User: The target is a DUF6922 domain-containing protein from Cytophagales, possibly just one domain of it.

Target sequence: MMLKLRRPLFWDIKESDIEKVIAESPEWVIPRVFDYGTLADIREVINLYGEEKTKEMLSRNKMKPLVRSMAYLFLQFDPEKRYAS

Starting minibinder: SLESLLERLERFFRVLAEDMREEYGDDATPEQVAALVFVMFFGGSDSAGFWDSEEKFAFIEALDDLLNMSETEEFFEKASSNPSFLQKFLSYLQ

The two are predicted to dock like this:
Amino acid sequence: MMLKLRRPLFWDIKESDIEKVIAESPEWVIPRVFDYGTLADIREVINLYGEEKTKEMLSRNKMKPLVRSMAYLFLQFDPEKRYAS
Amino acid sequence: SLESLLERLERFFRVLAEDMREEYGDDATPEQVAALVFVMFFGGSDSAGFWDSEEKFAFIEALDDLLNMSETEEFFEKASSNPSFLQKFLSYLQ
């Protein structure tokens, strides 16, 4: 079965479990993709789960600086107001 | 609008440059950080033909300038001079 996200994003997950992790664990997948994915990967994960779910999952923990950057760039999501002038 | 997208990009790159200098300034040169960021953002399996060499060079040079200077206006000047680069970059945001 073809994976909905690129396999290299899941280097620490057993291959047989990747599809289940994508389906059932957006709270883990979304920050992973924002931290380690290319721009295309980030667009794909947003398309997969939707903008509102993506923001919800990113808001559950403090974002690393790169994740925060991508959240602002793609979603205009800036809860810490780091990008306000 | 295009103006709001350009403002968002300016703020994104300005803060990214500040974060990269803070996090990697002692462990890597600005050029190395810029190259790593480029590979992360654009280096996926499908990007190998998407950017020509001039566009890749322009992006790395612009990011390197941001990492080494206090002003971000030069980035927009370089991006404006290469509309193909800007359009390709923005395609990921839509």
């Amino acid at each position: 079965m073809m994976l909905k996200l690129r396999r290299p994003l899941f280097w620490d997950i057993k291959e047989s479990d990747i599809e289940k992790v994508i389906a059932e664990s957006p709270e883990w997948v979304i920050p992973r993709v924002f931290d380690y994915g290319t721009l295309a990967d980030i667009r794909e994960v947003i398309n997969l789960y939707g903008e509102e779910k993506t923001k919800e999952m990113l808001s559950r923990n403090k974002m690393k600086p790169l994740v925060r950057s991508m959240a602002y760039l793609f979603l205009q999501f800036d809860p810490e107001k780091r990008y306000a002038s | 609008s295009l103006e709001s997208l350009l403002e968002r990009l300016e703020r994104f790159f300005r803060v990214l440059a500040e974060d990269m200098r803070e996090e990697y300034g002692d462990d890597a040169t600005p050029e190395q950080v810029a190259a790593l960021v480029f590979v992360m953002f654009f280096g996926g399996s499908d990007s190998a033909g998407f950017w020509d060499s001039e566009e890749k060079f322009a992006f790395i040079e612009a990011l390197d300038d941001l990492l080494n200077m206090s002003e971000t206006e030069e980035f927009f000047e370089k991006a404006s001079s290469n509309p193909s680069f800007l359009q390709k970059f923005l395609s990921y945001l839509q």

Where is the site?

Model: It is mostly helical, with hydrophobic target residues such as Leu39, Leu66, Met70, Leu73 and Phe74 alongside Tyr72, Tyr83, Arg43, Arg68 and Arg82. All structures and binding effects here come from a prediction model, not from measurement.

User: The first trial is Leu9Met/Glu18Tyr/Phe42Leu/Phe89Tyr. What happens?

Model: Glu18 forms a salt bridge with target Arg82 and Phe42 rests on target Leu39, while Leu9 and Phe89 graze target Leu73 and Leu39. The variant ranks far worse, with no reliable placement. Losing the charge pair may contribute, but no swap is isolated.

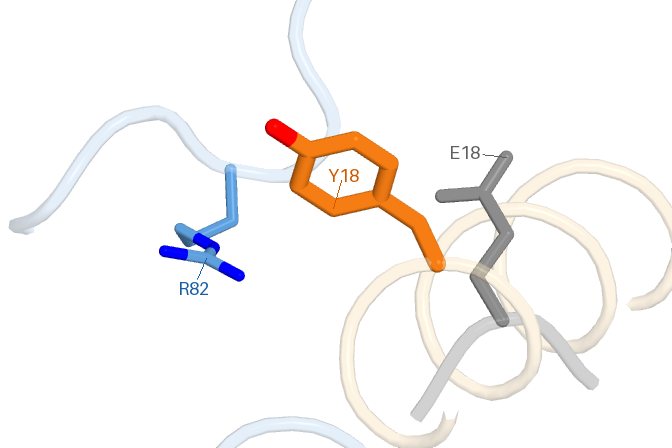
Glu18Tyr near target Arg82, with the old side chain gray, the new one orange and target residues blue. The close-ups each come from a single predicted structure, whose polar contacts are dashed; the discussion ignores those that don't recur across predictions.

User: What about Arg11Asn/Leu36His/Met40Leu/Asp64Glu?

Model: Arg11 touches target Tyr72 and hydrogen-bonds to Ser85 and the Tyr83 backbone. Met40 meets target Leu66; the other two lack steady contacts. This ranks better and becomes the current lead. Asn11 hydrogen-bonds to target Tyr72 and lies against both tyrosines, Leu40 meets target Tyr36, and binder Arg14 and Asp19 gain hydrogen bonds to Tyr83. That network may help, though the swaps share the credit.

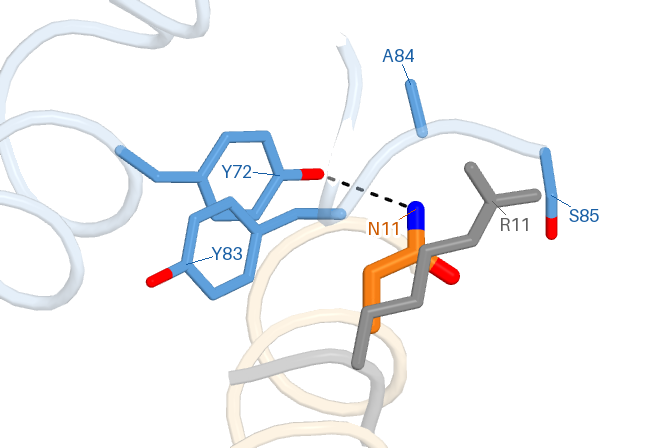
Arg11Asn with target Tyr72, Tyr83, Ala84 and Ser85.

User: And Phe42Trp?

Model: Phe42, in the second helix, leans on target Leu39. The swap is a predicted loss. Tryptophan also reaches target Thr38, but the first helix loses bonds to target Arg82 and Tyr83, suggesting that the larger ring shifts the binder.

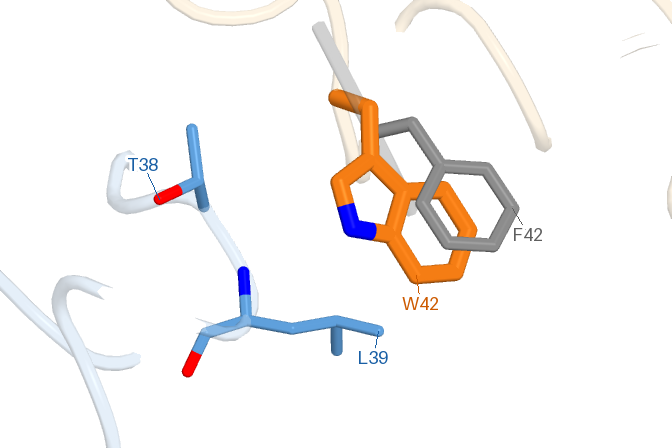
Phe42Trp with target Thr38 and Leu39, the old binder overlaid on the new pose.

User: How does Asn11Phe fare?

Model: Asn11 contacts target Tyr72 and Tyr83. Phenylalanine is predicted to impair binding severely, leaving no dependable pose. It cannot hydrogen-bond as asparagine and arginine do, and its rigid ring may crowd the tyrosines.

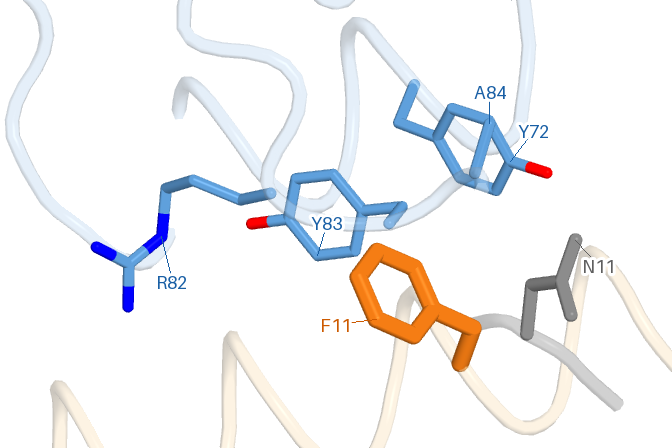
Asn11Phe overlaid on the earlier pose, with target Tyr72, Arg82, Tyr83 and Ala84.

User: What does Leu40Phe do?

Model: Leu40 sits against target Tyr36. The swap ranks worse. The ring meets target Leu66 instead, and the first helix loses contacts with target Arg82 and Tyr83, so a slimmer side chain probably fits better.

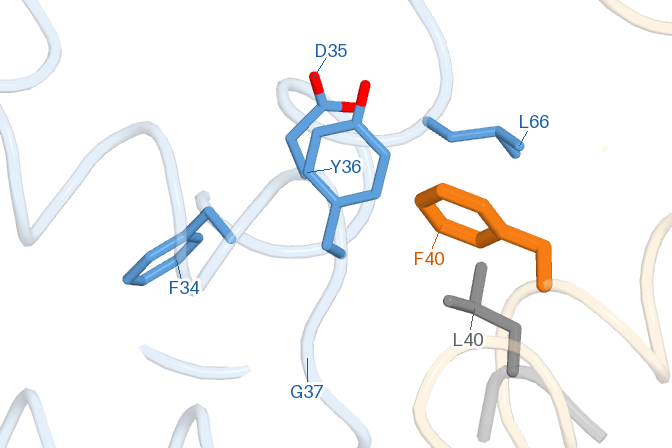
Leu40Phe with target Phe34, Asp35, Tyr36, Gly37 and Leu66.

User: And Arg8Trp/Asn11Arg/Phe12Leu/Glu23Val?

Model: All sit in the first helix. Arg8 touches target Tyr72, Leu73 and Gln76; Asn11, both tyrosines; Phe12, target Ser69, Met70, Tyr72 and Leu73; and Glu23, target Pro65 and Leu66. The predicted loss is large, with no trustworthy pose. Disturbing so much packing and hydrogen bonding together leaves the cause open.

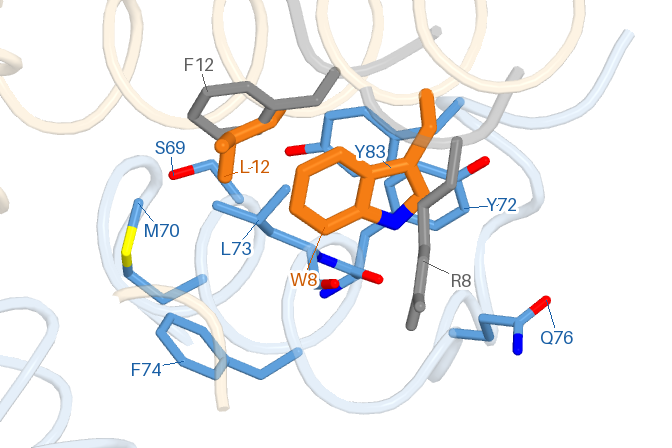
Phe12Leu and Arg8Trp overlaid on the earlier pose, with target Ser69, Met70, Tyr72, Leu73, Phe74, Gln76 and Tyr83.

User: What about Glu18Gln/Leu40Phe/Tyr92Phe/Leu93Met?

Model: Glu18 pairs with target Arg82 and Leu40 touches target Tyr36. In the fifth helix, Tyr92 covers target Leu39, Ala40 and Phe74, and Leu93 meets target Leu73 and Phe74. The set ranks worse. Neutral Gln18 loses the salt bridge, Phe40 moves to target Asp35 and Leu66, Phe92 keeps its contacts and Met93 retains only Leu73. Leu40Phe, already unfavorable alone, may explain part of it.

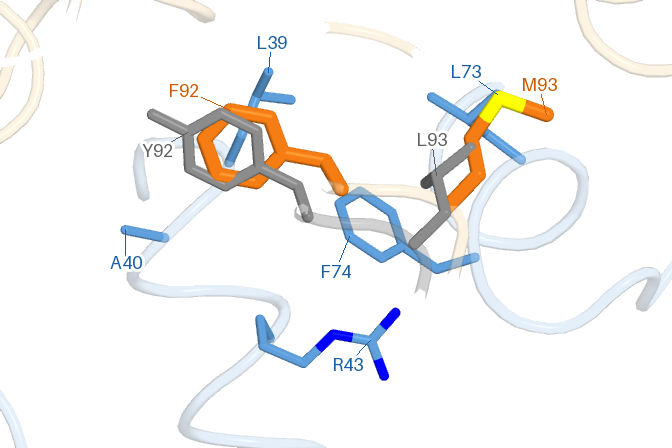
Tyr92Phe and Leu93Met with target Leu39, Ala40, Arg43, Leu73 and Phe74.

User: How about Val15Ile/Asp19Glu/Tyr92Phe/Leu93Gln?

Model: Val15 touches target Tyr83, while Asp19 hydrogen-bonds to it and pairs with target Arg68 and Arg82. Tyr92 and Leu93 cover the hydrophobic patch around target Phe74. This ranks far worse, and its placement is uncertain. A longer acid might misalign the salt bridges, or polar glutamine might suit that patch poorly.

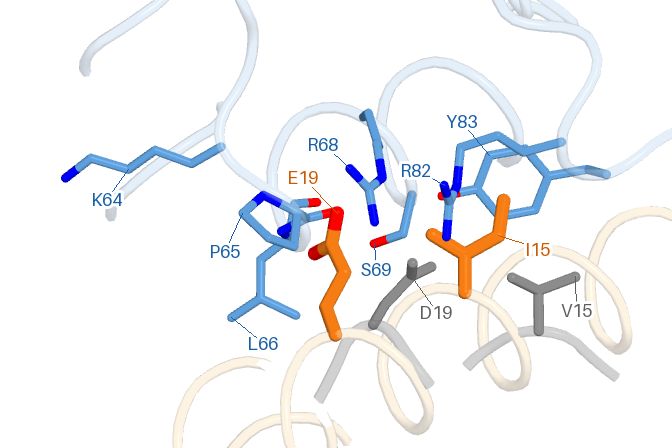
Asp19Glu and Val15Ile overlaid on the earlier pose, with target Lys64, Pro65, Leu66, Arg68, Ser69, Arg82 and Tyr83.

User: And Glu23Gln/Gly43Pro/Tyr92Phe?

Model: Glu23 lies near the like-charged target Asp35, Gly43 brushes target Thr38, and Tyr92's backbone hydrogen-bonds to target Arg43. The combination is predicted to impair binding. Gln23 removes the charge and Pro43 presses on Thr38, but the Arg43 bond disappears, as does binder Phe41's backbone bond to target Leu39. Proline may distort the second helix.

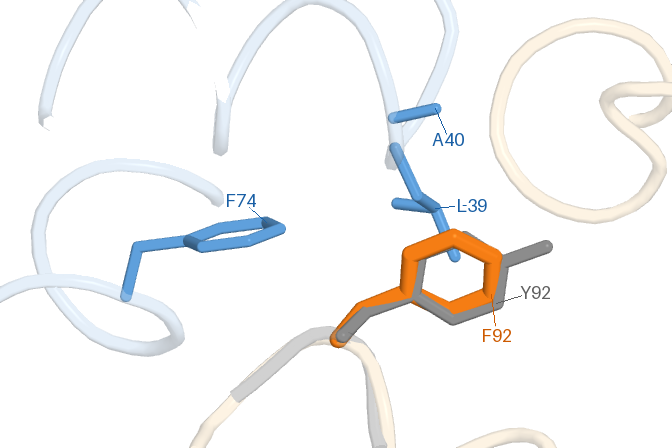
Tyr92Phe with target Leu39, Ala40 and Phe74.

User: What comes of Leu2Arg/Leu16Phe/Glu23Gln?

Model: Neither leucine has a steady target contact. Glu23 touches target Pro65 and Leu66 and hydrogen-bonds to the Leu66 backbone. The result is a predicted gain, making this the current lead. Gln23 keeps those contacts, and binder Glu3 gains hydrogen bonds to target Tyr72 and Gln76. Relieving repulsion from target Asp35 plausibly helps, although Glu23Gln is never tested alone.

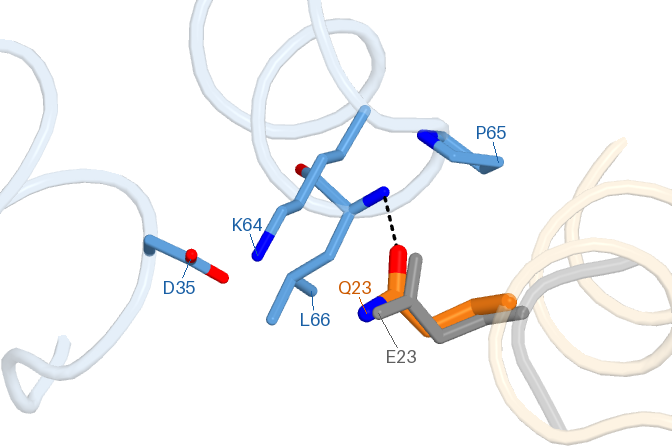
Glu23Gln with target Asp35, Lys64, Pro65 and Leu66.

User: What about Tyr92Phe by itself?

Model: Tyr92 now rests on target Leu39 and Ala40, its backbone bonded to target Arg43. Removing the hydroxyl ranks worse. Phe92 keeps all this and adds target Phe74, while binder Glu3 loses its contacts. The local contacts do not explain the preference for tyrosine.

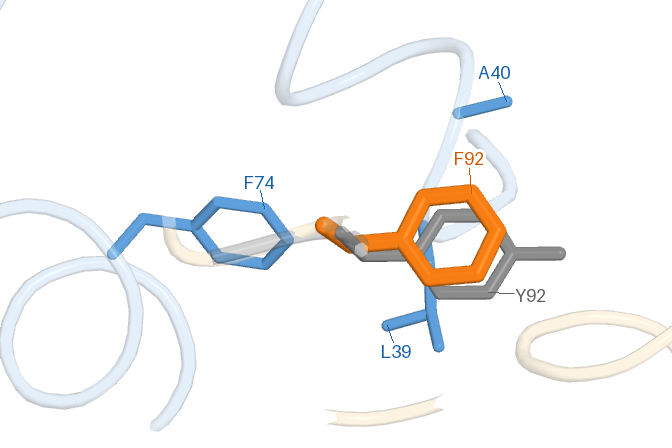
Tyr92Phe with target Leu39, Ala40 and Phe74.

User: And Asp26Pro?

Model: Asp26 is in a loop, without steady target contact. Proline brings a predicted loss. It makes no steady contact either, and binder Glu3 again detaches. A stiffer loop could be responsible.

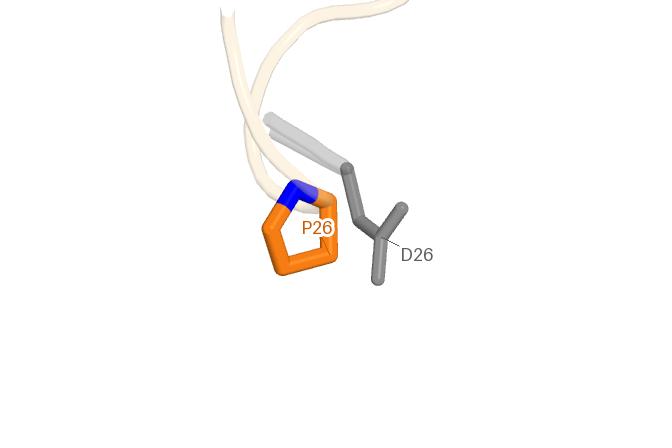
Asp26Pro, with no target residue close enough to draw.

User: How does Leu93Ala do?

Model: Leu93 nestles against target Leu73 and Phe74, and its backbone bonds to target Arg43. Alanine ranks far worse. It keeps only Leu73, while binder Phe41's backbone bond and Phe42's packing with target Leu39 vanish. Leucine's bulk probably anchors this side of the interface.

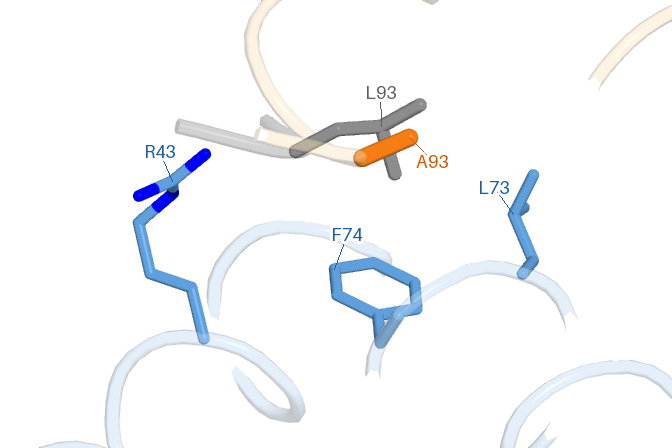
Leu93Ala with target Arg43, Leu73 and Phe74.

User: What about Arg8Lys/Phe12Trp/Leu93Val?

Model: Arg8 hydrogen-bonds to the backbone of target Leu73 and Phe74, and Phe12 and Leu93 both touch Leu73. A large predicted loss follows, with no credible pose. Lysine offers fewer hydrogen bonds, tryptophan is bulkier and valine shorter; any could matter.

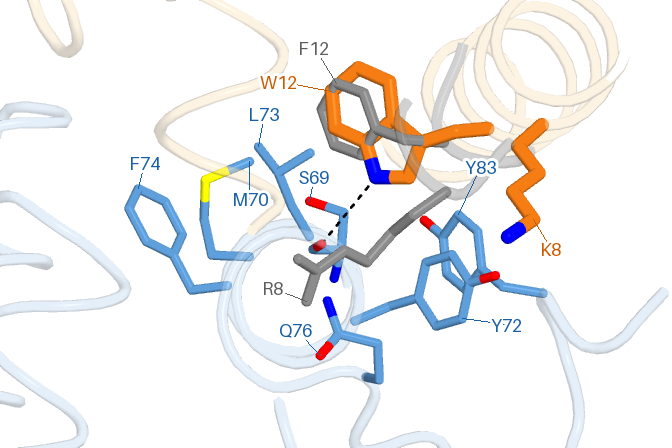
Phe12Trp and Arg8Lys with target Ser69, Met70, Tyr72, Leu73, Phe74, Gln76 and Tyr83.

User: And Val15Ile/Glu22Asp/Tyr92Glu?

Model: Val15 meets target Tyr83, Glu22 touches target Pro65 and pairs with Arg68, and Tyr92 covers target Leu39 and Ala40. The variant ranks far worse and cannot be placed reliably. Charge on a hydrophobic patch or a shortened reach to Arg68 may be costly, though neither is isolated.

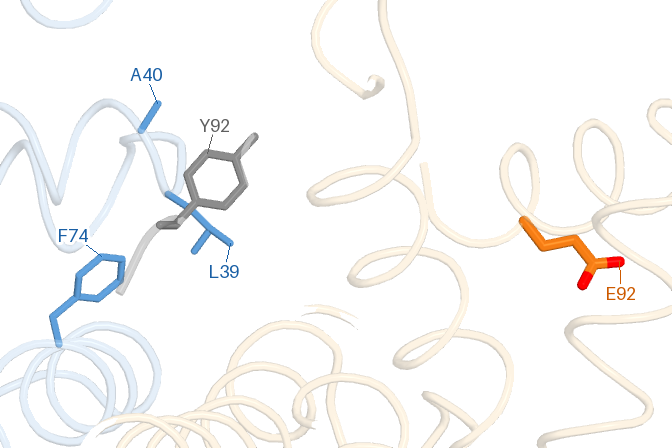
Tyr92Glu overlaid on the earlier pose, with target Leu39, Ala40 and Phe74.

User: What does Phe12His do?

Model: Phe12 fits among target Ser69, Met70, Tyr72 and Leu73. Histidine is predicted to impair binding sharply, and no convincing pose remains. Its smaller, polar ring likely suits this largely hydrophobic spot poorly.

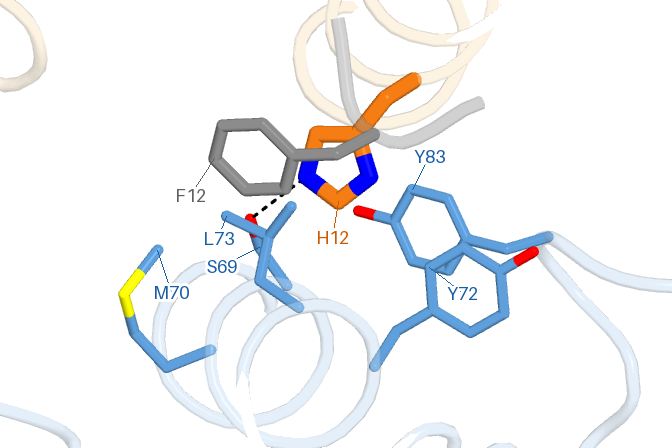
Phe12His with target Ser69, Met70, Tyr72, Leu73 and Tyr83.

User: And Ser91Pro?

Model: Ser91, in the fifth helix, has no steady target contact. The swap is predicted to improve binding and becomes the current lead. Pro91 also stays clear. Binder Leu9 gains packing on target Leu73, while Glu3 and Phe12 lose some contacts. Proline may reposition the helix end, but the contacts give no clear explanation.

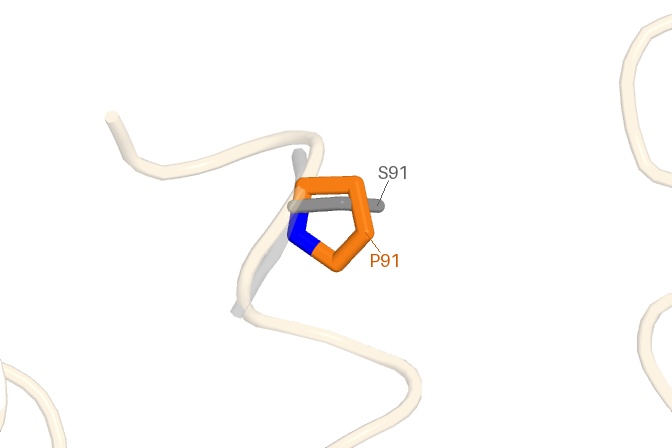
Ser91Pro, with no target residue close enough to draw.

User: Which design is best overall?

Model: That one, carrying Leu2Arg/Arg11Asn/Leu16Phe/Glu23Gln/Leu36His/Met40Leu/Asp64Glu/Ser91Pro. It ranks far better than the start, with a confidently predicted interface.

Final sequence: SRESLLERLENFFRVFAEDMREQYGDDATPEQVAAHVFVLFFGGSDSAGFWDSEEKFAFIEALEDLLNMSETEEFFEKASSNPSFLQKFLPYLQ

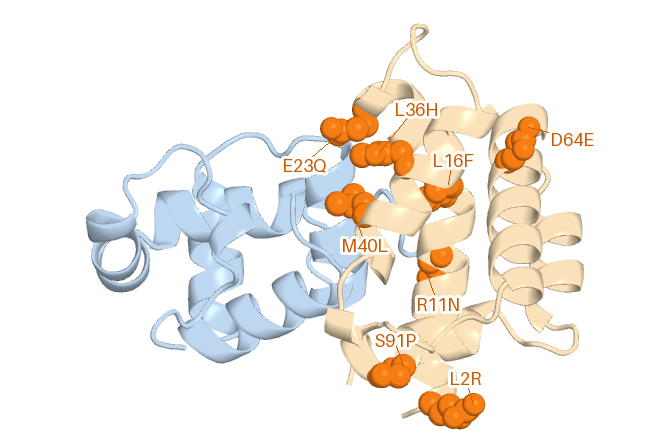
The final complex, with the target pale blue, the binder pale orange and changed side chains as orange spheres.

User: What does this target want from a binder?

Model: The predictions favor hydrophobic anchors around target Met70, Leu73 and Phe74, especially binder Phe12 and Leu93, with Phe41, Phe42 and Tyr92 covering target Leu39 and a modest Leu40 beside target Tyr36.

Around these, the best design uses polar partners: Arg8 for the target backbone at Leu73 and Phe74, Asn11 for target Tyr72, acidic Asp19 and Glu22 for target Arg68 and Arg82, and neutral Gln23 near target Asp35. These come with less certainty, since their swaps mostly occur in groups.

The predictions disfavor phenylalanine at binder positions 11, 40 and 92, tryptophan at 42, histidine at 12 and alanine at 93. Away from the interface, they favor proline at 91 but not at 26.